Side-chain swaps in a minibinder against a DUF2521 domain-containing protein

The surface this binder covers on its target, a DUF2521 domain-containing protein from Bacillaceae, is largely helical. It combines a cluster of aspartates, a stretch rich in arginine, and patches of aromatic and aliphatic side chains. The 83-residue binder meets it with helices 1 and 3 and a C-terminal loop. All structures and binding outcomes here come from computation, not measurement.

Target sequence: MNLITSFSEKRRKKQWNYERKVLRSLSITDMRKDVHQHFMTTIYMDRVSNMYLEDFAVDIGIDAFLLGSEYGRFGYFGETAEMAKSRCMDEIDIYIEQSAGQFQAWLHGSEEDEERYRQLSESFVHRWWEKGFNEGVKRYKMKLH

Starting binder sequence: LLSSIRYFARKLKKLAIHVDAADRGEFDRLRDMVENLHERMIGNPSDEERAKIAREFREYMEGYFALKFRVVQKVFDNPGDDN

Each variant is built on the baseline, meaning the best design so far, and compared with it. Swaps are always in the binder.

Variant 1. It seems that I17Q is inconsequential for predicted binding. In helix 1, binder Ile17 rests against target Arg12, whereas glutamine only grazes target Arg12 and Trp16. Binder Met61 picks up contact with target Tyr52, but there is no net benefit, and isoleucine stays.

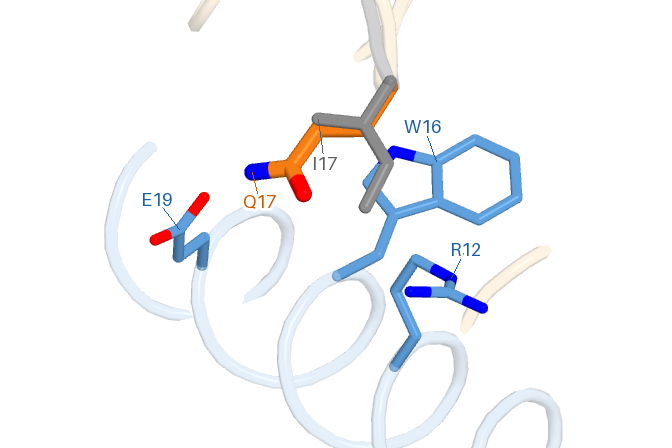
I17Q beside target Arg12, Trp16 and Glu19, with the old side chain gray, the new one orange and target residues blue. The close-ups each come from a single predicted structure, whose polar contacts are dashed; the text goes by what most predictions agree on, which may be fewer bonds.

Variant 2. Predicted affinity after Y7L+F76L stands level with that of the baseline. Leucine at binder position 7 keeps the tyrosine's contact with target Gln98. At position 76 in helix 3, phenylalanine lies against target Leu23, Arg24 and Ile28, which leucine only brushes. Binder Asp82 also loses its salt bridge to target Arg20. Neither swap is kept.

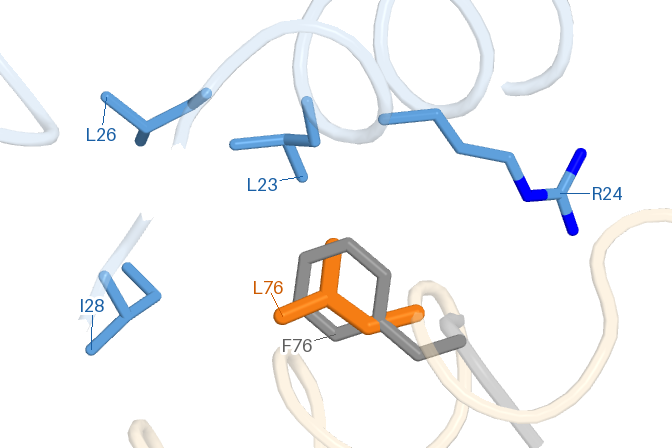
F76L with target Leu23, Arg24, Leu26 and Ile28.

Variant 3. Think of V75I as a neutral swap for modelled binding. Binder Val75, in helix 3, nestles among target Trp16, Arg20, Leu23 and Arg24. Isoleucine retains the Arg20 contact and a backbone hydrogen bond to Arg24, while binder Tyr7 reaches target Ile60. The extra carbon buys no additional local packing, and valine remains.

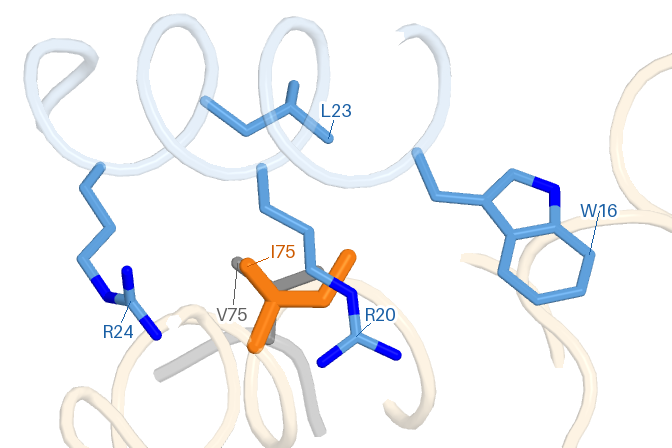
V75I with target Trp16, Arg20, Leu23 and Arg24.

Variant 4. Consider F8Y. Relative to the baseline, computed affinity is neither raised nor lowered. Either ring at this helix 1 position leans on target Phe56, and the added hydroxyl finds no hydrogen-bond partner on the target. The binder keeps Phe8.

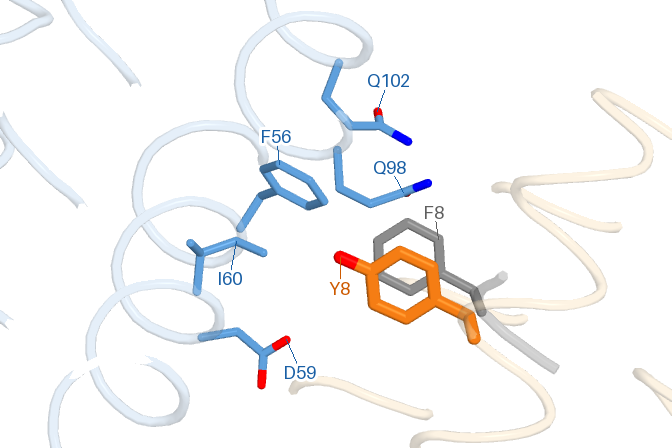
F8Y with target Phe56, Asp59, Ile60, Gln98 and Gln102.

Variant 5. With K68R, the predicted association seems to hold. Lysine and arginine both form salt bridges from helix 3 to target Asp59 and Asp63, suggesting that either positive group suits this acidic pair. Target Tyr52 trades its contact with binder Phe65 for packing and a hydrogen bond with binder Glu62. The baseline is unchanged.

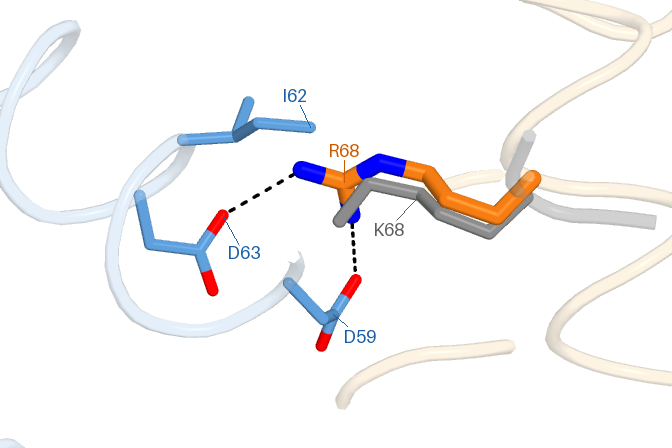
K68R with target Asp59, Ile62 and Asp63.

Variant 6. F76I, compared with the baseline, is predicted to enhance affinity and is carried forward. Isoleucine gives up the ring's packing and only skims target Leu23, Arg24, Leu26 and Ile28. Elsewhere, binder Met61 meets target Tyr52 and binder Phe69 meets target Asp59, while binder Val75 eases off target Arg24. Helix 3 may be settling differently. However, leucine made the same light contacts in variant 2, alongside Y7L, with no gain, so the local contacts do not explain the result.

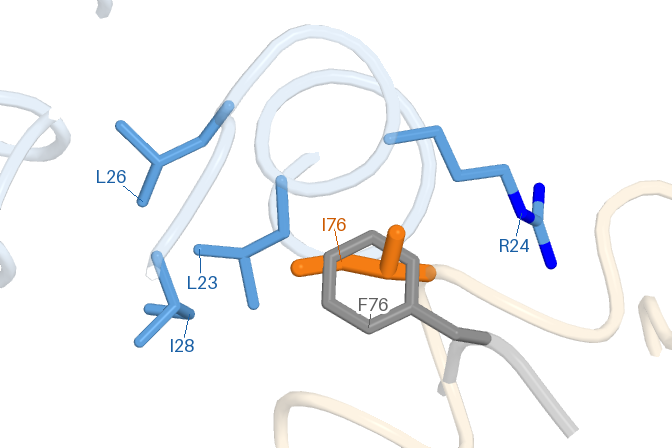
F76I with target Leu23, Arg24, Leu26 and Ile28.

Variant 7. It seems that Y7H+V75L, placed in the new baseline, makes no real difference to predicted binding. Histidine stays against target Gln98 and adds a hydrogen bond to it. Leucine keeps valine's contact with target Arg20 but loses target Leu23. Binder His18 gains a hydrogen bond to target Trp16, and binder Met61 leaves target Tyr52. These changes may offset each other, and the pair is dropped.

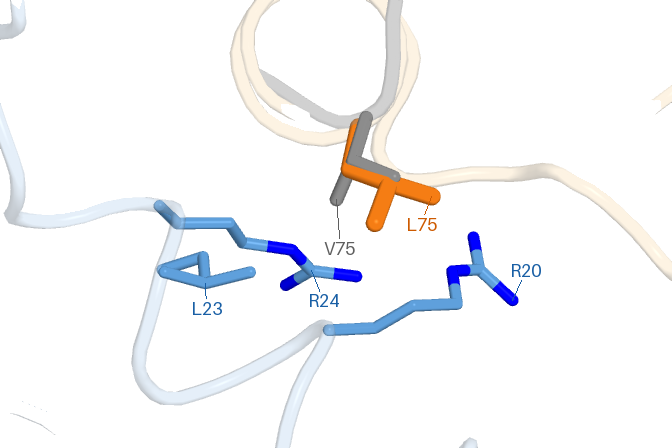
V75L with target Arg20, Leu23 and Arg24.

Variant 8. Computed affinity after Y64I+V75S stands far below that of the baseline. Binder Tyr64, in helix 3, both lies against target Asp59 and hydrogen-bonds to it; isoleucine, shorter and without a hydroxyl, makes no lasting contact. Serine at binder position 75 still meets target Arg20 but loses the nonpolar contact with target Leu23. Either loss could be costly, and this variant cannot separate them. Both swaps are discarded.

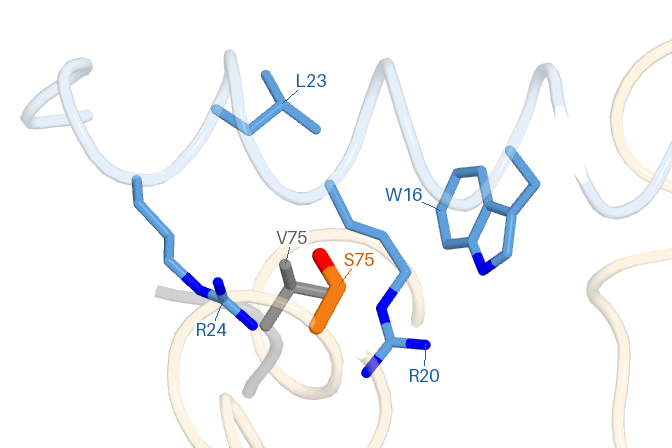
V75S with target Trp16, Arg20, Leu23 and Arg24.

Variant 9. Think of K11R+Q73S as a downgrade to predicted binding. In helix 1, arginine preserves lysine's salt bridges to target Asp59 and Asp63, adding packing and a hydrogen bond to the Asp59 backbone. In helix 3, serine loses glutamine's faint touch on target Ile28. Among other shifts, binder Arg58, Phe65 and Phe69 lose contact with target Trp106, Tyr52 and Asp59, respectively. That disturbance may outweigh the local gains, though neither swap can be blamed alone. The baseline stands.

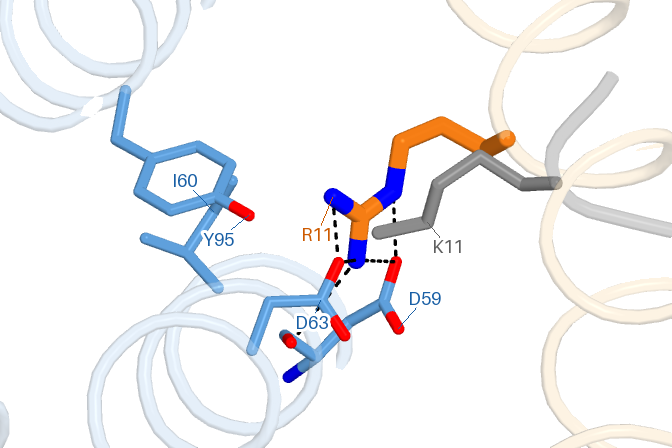
K11R with target Asp59, Ile60, Asp63 and Tyr95.

Variant 10. Consider I17H+F65L. Relative to the baseline, predicted affinity is raised, and both swaps are kept. Histidine sits against target Trp16, as isoleucine does in the baseline. Leucine in helix 3 covers the same target residues as phenylalanine: Tyr52, Asp55, Phe56 and Asp59. Binder Ser4 gains a hydrogen bond to target Gln98, and binder Tyr7 reaches target Ile60 and Tyr95, while helix 3 sheds contacts with target Ile62 and Ile28. Better seating of helix 1 is plausible, but the credit belongs to the pair.

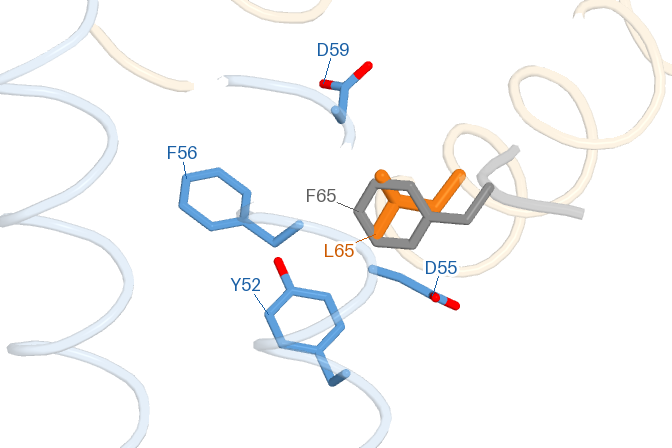
F65L with target Tyr52, Asp55, Phe56 and Asp59.

Variant 11. With V75E+D81R, the modelled association seems to deteriorate sharply. Glutamate forms a salt bridge with target Arg20 but loses valine's packing and backbone hydrogen bond with target Arg24. In the binder's loop, Asp81 lightly touches both arginines, and its replacement puts a positive charge near target Arg20. Repulsion and the loosened hold on Arg24 may both contribute. Neither swap is retained.

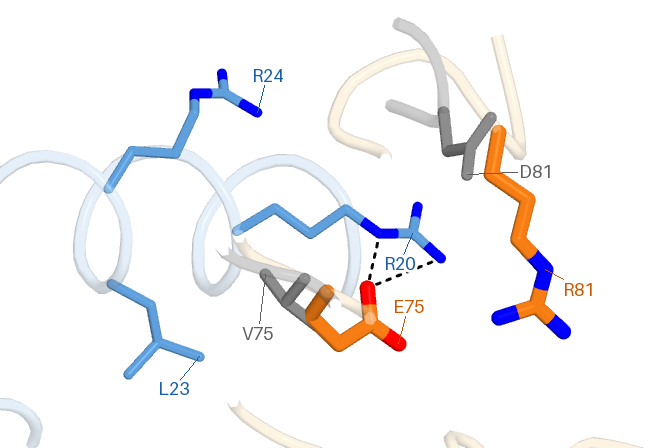
V75E+D81R with target Arg20, Leu23 and Arg24.

Variant 12. F57Y, compared with the baseline, is predicted to preserve affinity. Both rings make only glancing contact from helix 3 with target Gln102, as expected of a peripheral position. Binder Ser4 moves its hydrogen bond from target Gln98 to Gln102. Phenylalanine stays.

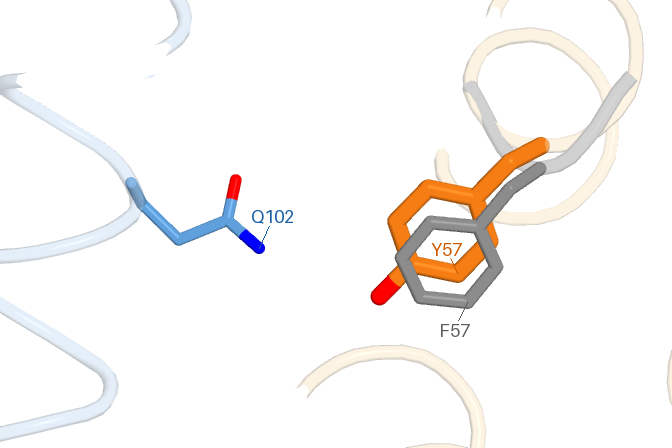
F57Y with target Gln102.

Variant 13. It seems that Y7F, placed in the baseline, is favorable to predicted binding, so it is adopted. Both rings fit against target Ile60, Ile94, Tyr95 and Gln98. This patch is largely nonpolar, and the tyrosine makes no hydrogen bond to it, so removing the hydroxyl may avoid the cost of shielding a polar group from water. Binder Phe69 also regains target Ile62, while binder Asp82 loses its salt bridge to target Arg20.

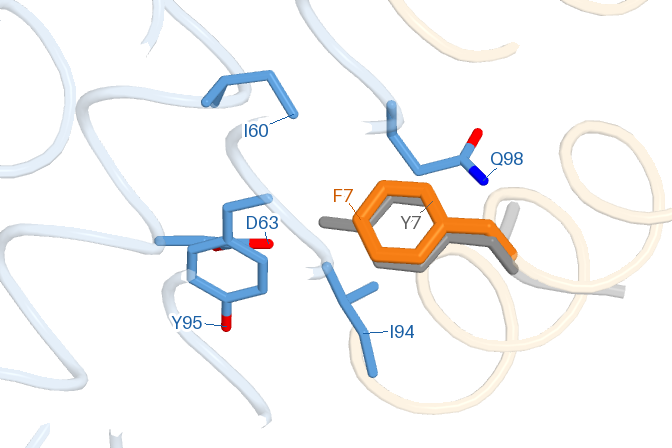
Y7F with target Ile60, Asp63, Ile94, Tyr95 and Gln98.

Variant 14. Expected affinity after E62F+N78S stands level with that of the baseline. Binder Glu62, in helix 3, hardly reaches target Tyr52 and Trp106, whereas phenylalanine lies against both. In the loop, serine keeps asparagine's hydrogen bond to target Arg24, which makes sense for a bond made through the backbone. Binder Val75 loses its packing with that arginine. The pair is not kept.

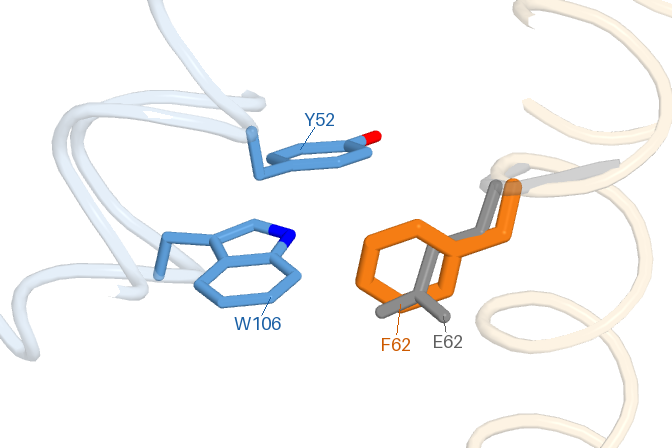
E62F, made together with N78S, beside target Tyr52 and Trp106.

Variant 15. Think of I76M as neutral for computed binding. Isoleucine grazes target Leu23, Arg24 and Ile28, while the longer, flexible methionine settles onto Ile28. As with the original phenylalanine, closer contact here brings no advantage, and the binder keeps Ile76.

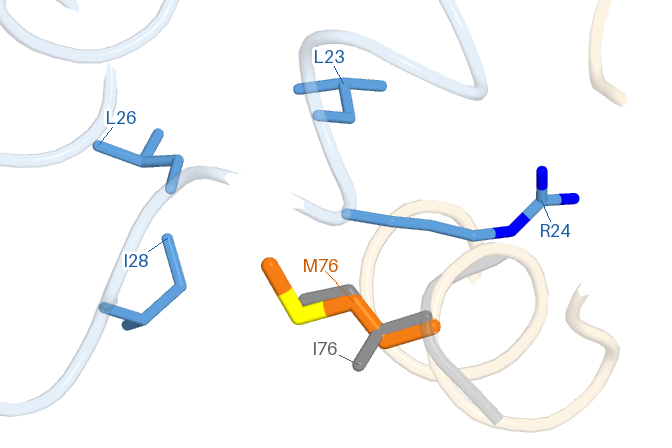
I76M with target Leu23, Arg24, Leu26 and Ile28.

Variant 16. Consider F69Q+V75W. Relative to the baseline, predicted affinity is greatly lowered. Binder Phe69 spreads from helix 3 across target Asp55, Val58, Asp59 and Ile62; polar glutamine merely brushes target Arg32 and Asp55. Tryptophan keeps valine's contacts with target Arg20 and Leu23 but loses Arg24, which also loses its bonds to binder Asn78 and Asp82. A vacated hydrophobic patch and a bulky ring displacing the loop are both plausible causes. The pair is discarded.

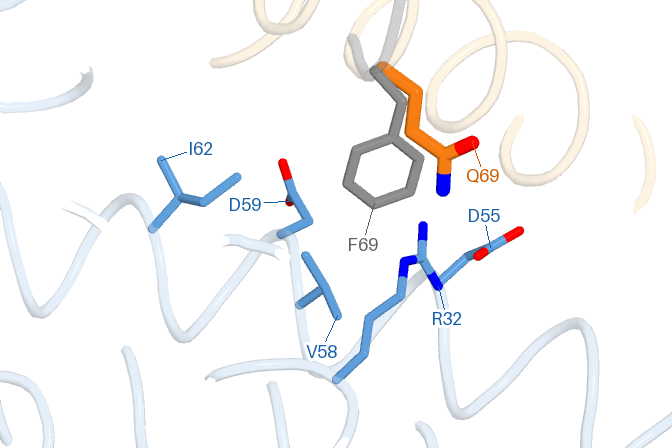
F69Q with target Arg32, Asp55, Val58, Asp59 and Ile62.

Variant 17. With V75I, now on the current baseline, the predicted association seems to hold. Isoleucine reproduces valine's packing with target Arg20, Leu23 and Arg24, plus the backbone hydrogen bond to Arg24. The two beta-branched residues appear interchangeable here, and valine stays.

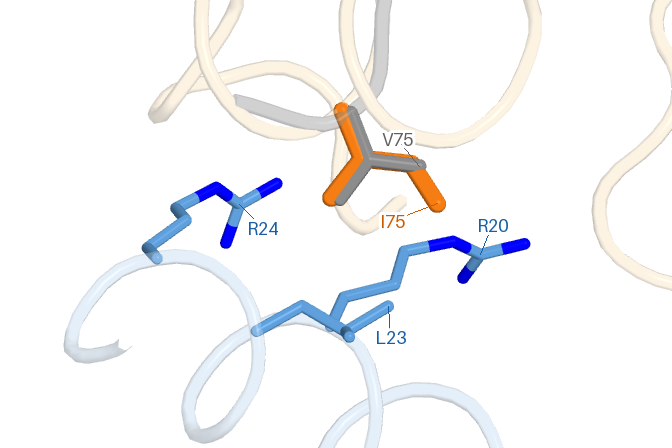
V75I with target Arg20, Leu23 and Arg24.

Variant 18. E62F alone, compared with the baseline, is predicted to preserve affinity. The ring again turns glutamate's slight contact with target Tyr52 and Trp106 into proper packing. The contacts do not explain why this brings no gain. The binder keeps Glu62.

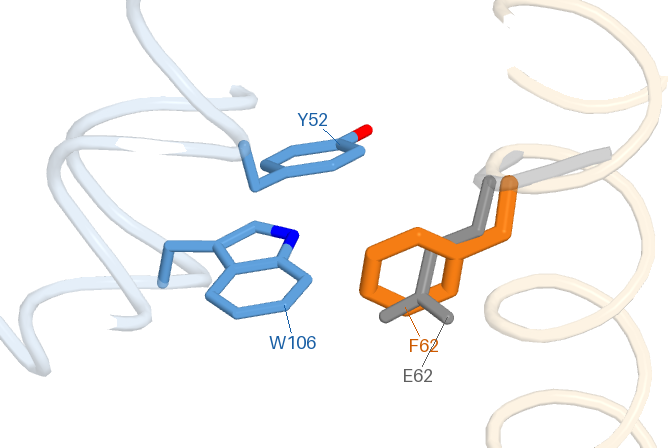
E62F with target Tyr52 and Trp106.

The best design overall is variant 13, which carries Y7F+I17H+F65L+F76I. Its predicted binding is far better than the starting design's, and its interface is modelled with confidence.

Final binder sequence: LLSSIRFFARKLKKLAHHVDAADRGEFDRLRDMVENLHERMIGNPSDEERAKIAREFREYMEGYLALKFRVVQKVIDNPGDDN

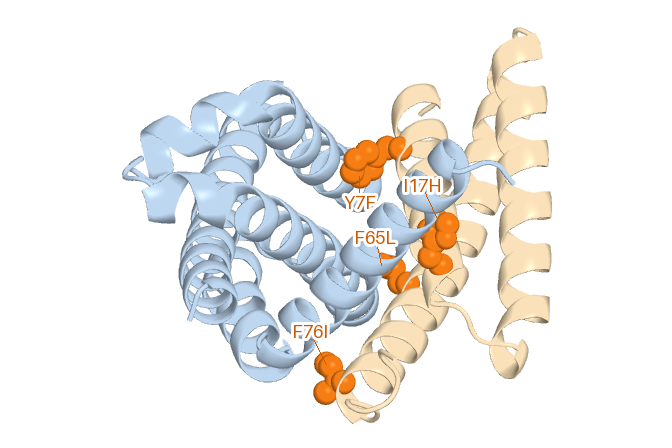
The whole final complex, with the target pale blue, the binder pale orange and the side chains changed by Y7F+I17H+F65L+F76I as orange spheres.

For this target, the predictions favor positive charges at binder positions 11 and 68, facing target Asp59 and Asp63. Lysine serves at both, and arginine does equally well at 68. Around them, the favored design has binder Tyr64 hydrogen-bonding to target Asp59 and binder Phe69 covering target Val58 and Ile62. On helix 1, phenylalanine is preferred to tyrosine at position 7, while either ring suits position 8. Binder His17, against target Trp16, and Leu65, against target Tyr52 and Phe56, are favored as a pair.

Near target Arg20 and Arg24, the predictions favor a modest aliphatic side chain at binder position 75, isoleucine or methionine over phenylalanine at 76, and a loop that stays acidic. Extra aromatic packing at 62 adds no clear benefit. They argue against stripping the rings from 64 or 69, putting serine, glutamate or tryptophan at 75, placing a positive charge at 81, and combining K11R with Q73S. Each of these warnings comes from a double swap, so the cost of any one change remains uncertain.